# Reviewing a minibinder against a DUF3310 protein

The target is a DUF3310 domain-containing protein from Methanobrevibacter sp.

Target sequence: MINGQTLEQEVNEPKHYRSHESGIEAIEITRWLQFDLGNCWKYCMRYRDKGTPKKDLKKAIWYIKDFHEHYIDYNNDSTFIHRIPEEIVTKMCAVIEAEPSNIIKAMFEQVLGIVTQNGILEPATYNSAVEELTSYAESLEEKE

Starting minibinder: GLTQEEREARAIANAHHLVAQVRAARKPFPGDEDLEENVRLMKRIVLEEAEKTVADPEKLAKVRRILAQV

Folding the sequences together gives this model.
Amino acid sequence: MINGQTLEQEVNEPKHYRSHESGIEAIEITRWLQFDLGNCWKYCMRYRDKGTPKKDLKKAIWYIKDFHEHYIDYNNDSTFIHRIPEEIVTKMCAVIEAEPSNIIKAMFEQVLGIVTQNGILEPATYNSAVEELTSYAESLEEKE
Amino acid sequence: GLTQEEREARAIANAHHLVAQVRAARKPFPGDEDLEENVRLMKRIVLEEAEKTVADPEKLAKVRRILAQV
Repeated sequence: MINGQTLEQEVNEPKHYRSHESGIEAIEITRWLQFDLGNCWKYCMRYRDKGTPKKDLKKAIWYIKDFHEHYIDYNNDSTFIHRIPEEIVTKMCAVIEAEPSNIIKAMFEQVLGIVTQNGILEPATYNSAVEELTSYAESLEEKE
Repeated sequence: GLTQEEREARAIANAHHLVAQVRAARKPFPGDEDLEENVRLMKRIVLEEAEKTVADPEKLAKVRRILAQV
């Protein structure tokens, strides 16, 4: 069951069932993001859609950790610059505002902070966001 | 403001970074269809940005060769 809709409802109301509560599609944002950041964002945005929410959030966690481990120091390297159009920042904010989970919001805020502050992660808030998302992912059940 | 030389160096670096990230992601997620769809998308985006910013045809060919590794 997707978003509480039945099959009959899906036929009579053409689906935006892959759309986030913001109405924004992940690709509108992720095409502007570095690979690890884009994958983290996508899985945080879409984890409820495929019946594997725990697995999808574990992927998001892997990607943000991979960025932190290998690419965070690029903020001091002039060749690694996150420059995205202001309209994309506005879309990211709209996704955050519409997101129902405060835990997912917090991870979105980490990605937004990276791209608006040239990749600088605030260590305490990053660690907290990762720990909370990890616990949240472990709390989710997957259907057989 | 980046100089032209800096823009071309960044295009090459972006391709190298994508290759490294894809290789790293393929280890824990072998055969992941979502991953491979994203690889195809990101290769296209990196190449399109390089086509807009790189004037030197040898450097653009280098970007293509790097992206072909994954």

All structures and binding changes here are computational predictions, not measurements.

## The lysine patch and the aromatic face

The first mutant combines R10->Q and D34->E. The binder's R10 grazes target S78 and T79, while its D34 forms a salt bridge with target K50. Computed binding goes down. Q10 finds no lasting contact, and E34 trades the salt bridge for a hydrogen bond to target Y43. Either loss could be responsible.

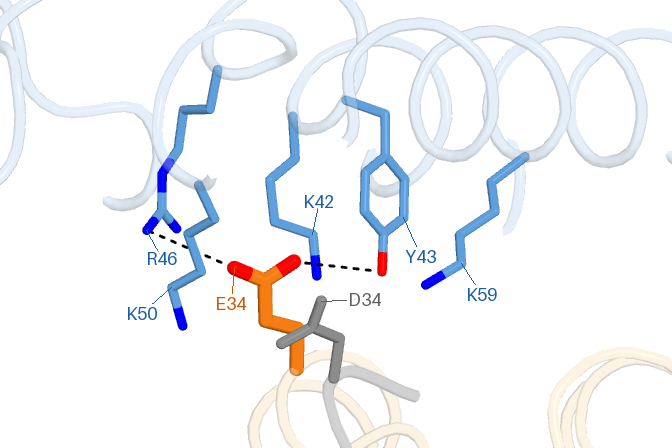
D34->E near target Y43, K50 and K59, with the old side chain gray, the new one orange and target residues blue. Dashes in these pictures mark polar contacts in a single prediction; the text goes by what most predictions agree on, which may be fewer bonds.

Next come Q21->M and F29->L. Binder Q21 hydrogen-bonds to target Q34 and lies against F35 and Y71; binder F29 rests on target K59, W62 and Y63. This mutant ranks far worse, with no reliable placement on the target. Methionine cannot reproduce glutamine's hydrogen bonding and leucine offers less surface than phenylalanine, so both may contribute.

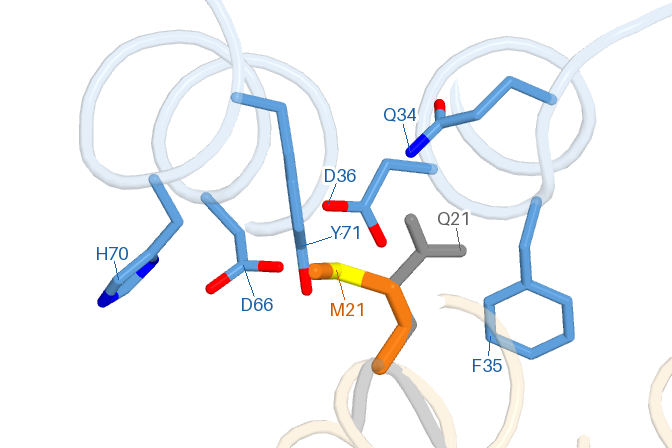
Q21->M, laid onto the parent's pose, near target Q34, F35 and Y71.

D34->E returns alongside P28->A. In the parent sequence, D34 pairs with target K50 and P28 sits against target W62. The combination is predicted to boost binding, and both mutations are carried forward. A28 stays on W62, joined by binder A24. E34 now bridges to target K50 and K59 while hydrogen-bonding to and leaning on Y43. Glutamate's extra reach plausibly helps, but its earlier showing suggests that any benefit depends on the accompanying mutation.

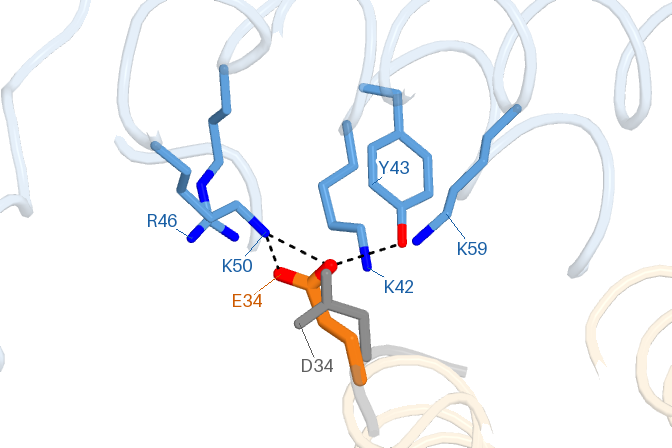
D34->E among target K42, Y43, K50 and K59.

E34->I replaces that glutamate, while E49->H changes a residue that touches and hydrogen-bonds to target H82. Computed binding drops sharply. I34 lies against target Y43 and K50 but cannot form salt bridges, a likely cost in such a positive patch. H49 keeps touching H82 and bonds to the target's I81 backbone. Elsewhere, binder Q21 loses a hydrogen bond to the target's F35 backbone.

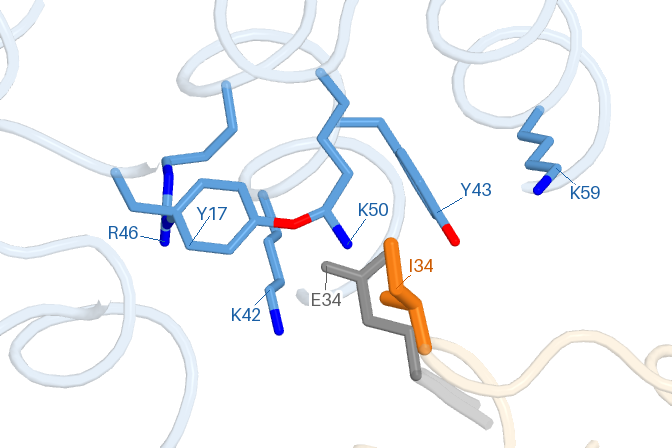
E34->I beside target Y43, K50 and K59.

## Around target W62 and F35

A28->N and L35->V alter binder residues resting on target W62 and F35, respectively. The mutant ranks much worse than the parent sequence. N28 still meets W62, but V35 leaves F35 and only brushes target Y63, and binder Q21 again loses its backbone bond. Valine may be too short to cover F35, although asparagine's share of the loss is unknown.

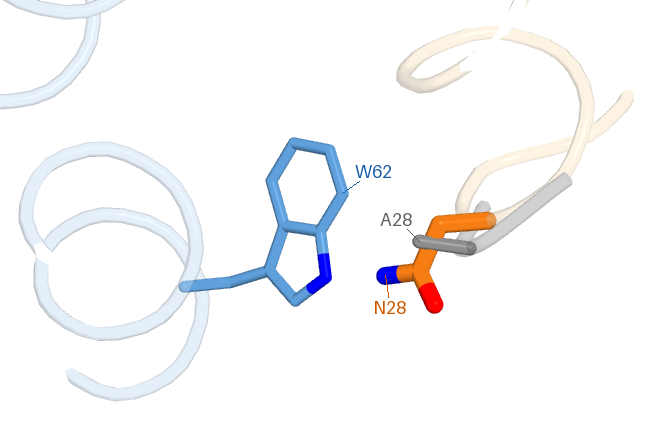
A28->N next to target W62.

The binder's N14 lightly touches target F80 and I81, and its A24 contacts W62. Together, N14->E and A24->V are predicted to diminish binding greatly. E14 merely skims target T79, while V24 remains on W62. Binder A25 loses target Y63 and Q21 loses its bond to the F35 backbone, hinting that the branched valine may nudge the first helix out of place.

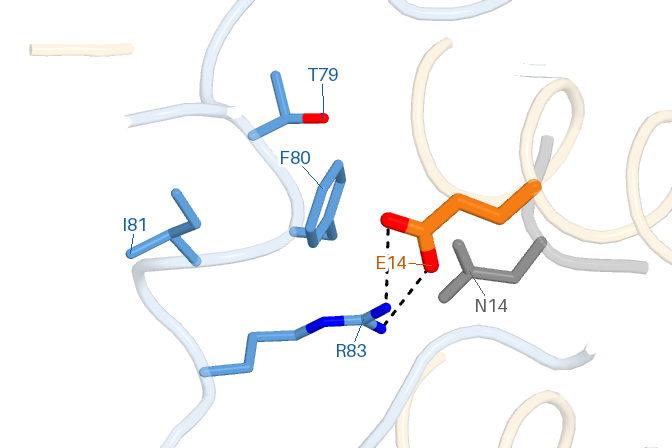
N14->E near target T79, F80 and I81.

Another mutant pairs A25->Q, at a position nestled against target W62 and Y63, with L41->R, where the leucine touches target I27. Computed binding falls steeply, and the complex has no dependable predicted arrangement. Glutamine may be too large for the space alanine occupies, and arginine brings charge to a hydrophobic contact.

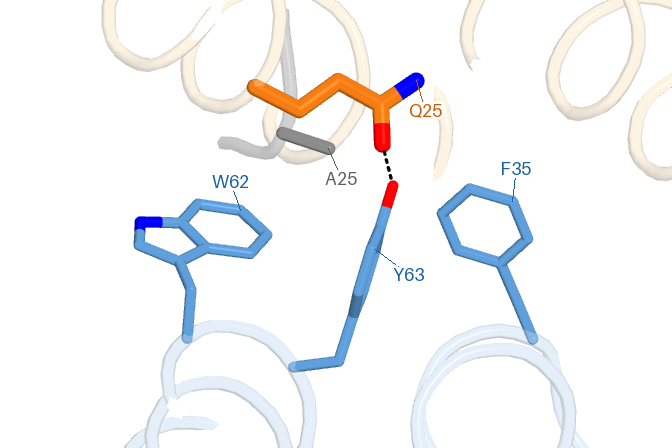
A25->Q near target F35, W62 and Y63.

V22->R and L35->Y both change side chains that cover target F35. The result ranks far worse. R22 makes no persistent contact, Y35 only grazes target F35 and Y63, and binder Q21's backbone bond disappears. The exposed phenylalanine probably prefers the original aliphatic residues; at binder position 35, neither a smaller nor a larger replacement has kept the contact.

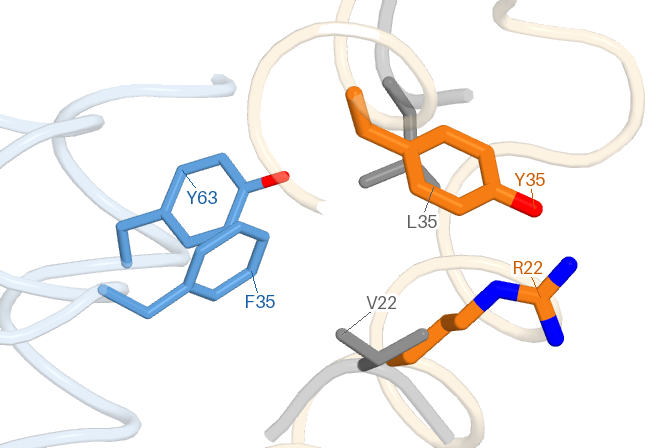
L35->Y and V22->R around target F35 and Y63.

F29->V and E34->Q modify the loop residue lying on target K59, W62 and Y63 and the acid paired with target K50 and K59. A large loss of binding is predicted, and no convincing pose emerges. Shrinking the loop's contact surface while neutralizing the nearby charge may remove too much support from this end of the interface.

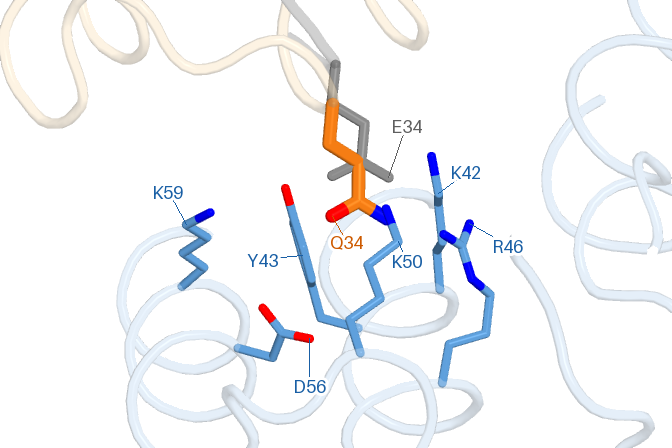
E34->Q among target Y43, K50, D56 and K59.

F29->L is tried again, now with V39->F. Binder F29 spans target K59, W62 and Y63, whereas V39 scarcely reaches F35. Computed binding goes down. L29 keeps K59 and Y63 but misses W62. F39 does reach target F35, yet binder L35 loses that contact and Q21 loses its backbone bond, so the added ring may crowd its neighbors. The pose survives, suggesting that L29 alone did not cause its earlier loss.

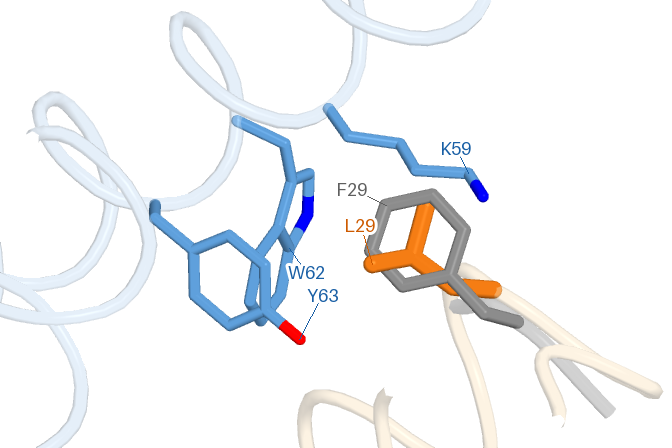
F29->L against target K59, W62 and Y63.

## The first helix and the edges of the site

A25->L enlarges the residue against target W62 and Y63, and V46->L changes one with only a faint contact to target I81. This mutant ranks much worse. L25 retains both aromatic partners and L46 has no stable contact, but the binder shifts. Its H17 meets target H70, and its Q21 gives up target Y71 and the F35 backbone for W62 and a hydrogen bond to D36. Leucine at 25 probably acts as a wedge.

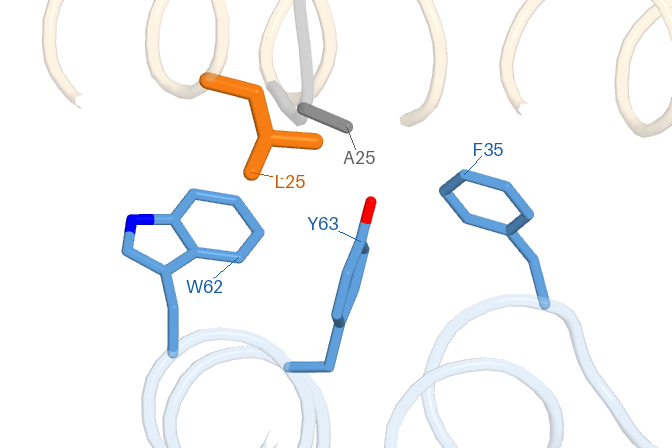
A25->L beside target F35, W62 and Y63.

In the parent sequence, L18 lies on target F35 and A28 on target W62. With L18->K and A28->I, computed binding plunges and the binder's placement becomes uncertain. A charge beside F35 or a bulky branch against W62 could be to blame, but there are no trustworthy contacts to decide between them.

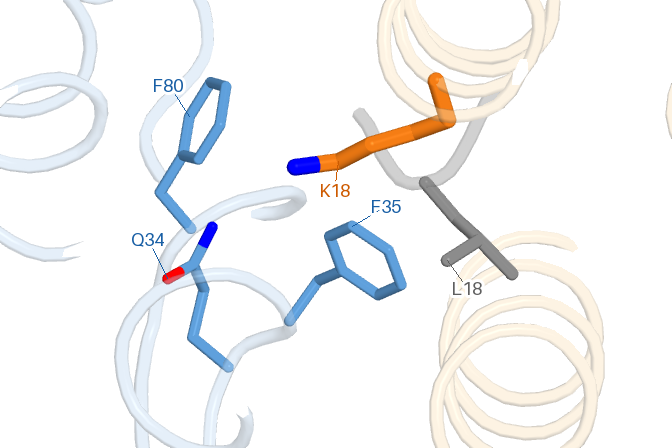
L18->K near target Q34, F35 and F80.

N14->D, at the light contact with target F80 and I81, accompanies another try of A25->L against W62 and Y63. The pair is predicted to diminish binding severely. D14 has no consistent partner, and although L25 keeps both rings, the pose moves again: binder H17 engages target H70 and Y71, while Q21 leaves Y71 and the F35 backbone. A similar shift with different companion mutations points to the bulk of L25.

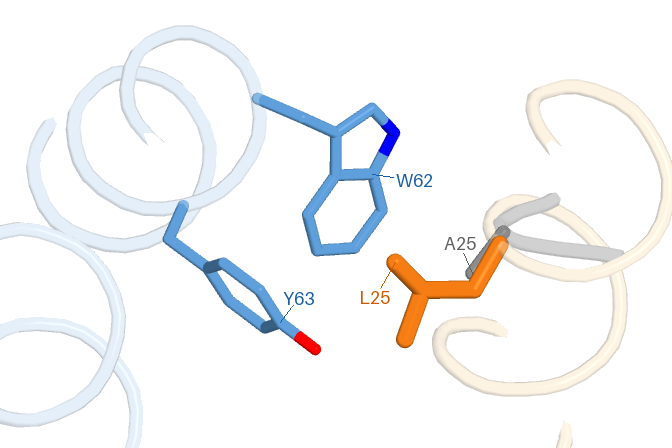
A25->L near target W62 and Y63, with the old binder laid onto the new pose.

L18->N replaces a hydrophobic contact with target F35, and E49->R replaces the glutamate bonded to target H82. Computed binding goes up, and this mutant becomes the parent sequence. N18 hydrogen-bonds to the target's F35 backbone, while R49 bonds to the R31 backbone and lies against W32. Binder Q21 also gains target F67, and binder N38 gains F35. Both new side chains seem well placed to satisfy backbone groups, though their separate contributions are unknown.

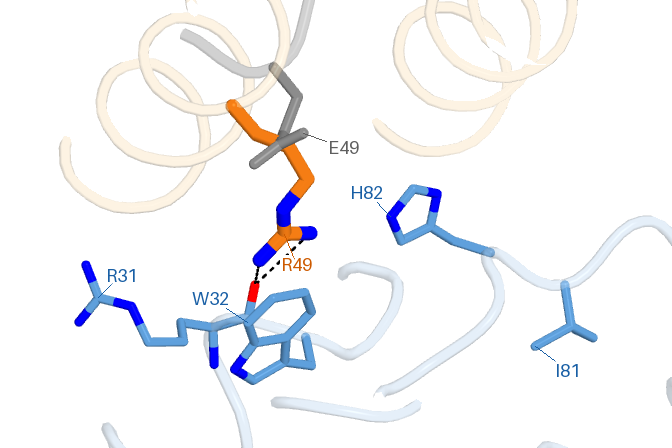
E49->R among target R31, W32, I81 and H82.

## The loop and the second helix

F29->Y and V39->I are conservative mutations of the loop residue on target K59, W62 and Y63 and of a valine now resting on F35. Computed binding is essentially unchanged, so the parent sequence stays. Y29 holds K59 and W62 but not Y63, and I39 remains on F35. Preserving aromatic and branched aliphatic character probably explains the tolerance.

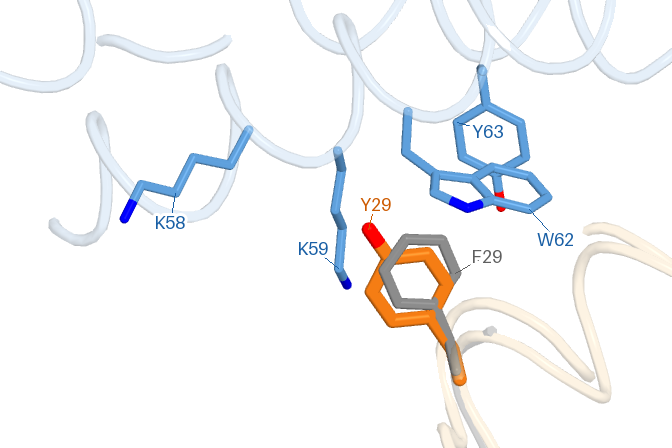
F29->Y beside target K59, W62 and Y63.

F29->M changes the same loop contact, together with N38->Y, where asparagine touches target F35 and hydrogen-bonds to N39 and K42. The mutant ranks worse. M29 keeps the phenylalanine's partners. Y38 lies against target F35 and N39 and bonds to the T30 backbone, but the asparagine's hydrogen bonds are gone, as is binder Q21's contact with target F67. Those losses, or methionine's flexibility, may account for the decline.

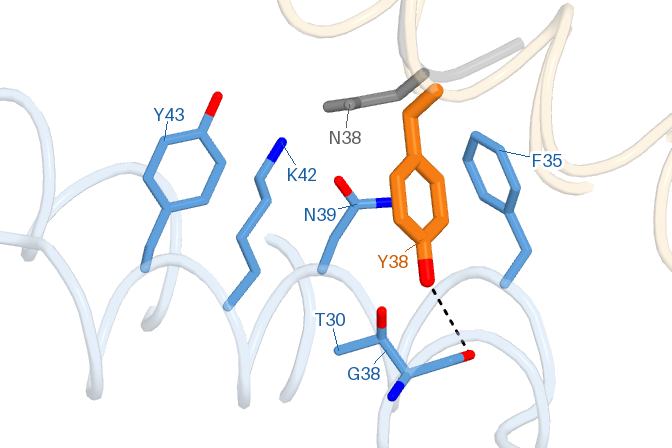
N38->Y near target T30, F35, N39 and K42.

## What the target asks of a binder

The best design carries L18->N, P28->A, D34->E and E49->R. It ranks far better than the start, and its interface is predicted with confidence.

Final minibinder: GLTQEEREARAIANAHHNVAQVRAARKAFPGDEELEENVRLMKRIVLERAEKTVADPEKLAKVRRILAQV

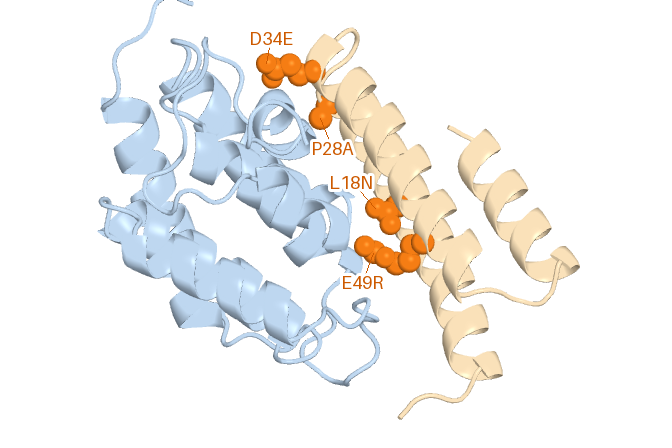
The final complex, with the target pale blue, the binder pale orange and side chains that differ from the start as orange spheres.

The predictions favor surrounding target F35 with moderately sized hydrophobic residues: binder V22, L35, M42, and valine or isoleucine at 39. Neutral amides supply the nearby hydrogen bonds, with binder N18 and Q21 reaching the target's F35 backbone and binder N38 reaching target N39 and K42. Q21's bond to that backbone is missing in many poorly ranked mutants, making it a useful check on the fit.

Against target W62 and Y63, the favored arrangement is alanine at binder positions 24, 25 and 28, followed by an aromatic residue at 29. Target K50 and K59 call for acids, supplied by binder D32 and E34. Along the second helix, binder L41 and I45 rest on target I27 and R31, and R49 reaches the R31 backbone and W32.

The predictions argue against enlarging the alanines, especially A25, removing the charge at 34, resizing L35, or placing long positive side chains at 18 and 22. Because every mutant changes a pair of residues, these preferences remain inferences about the individual positions.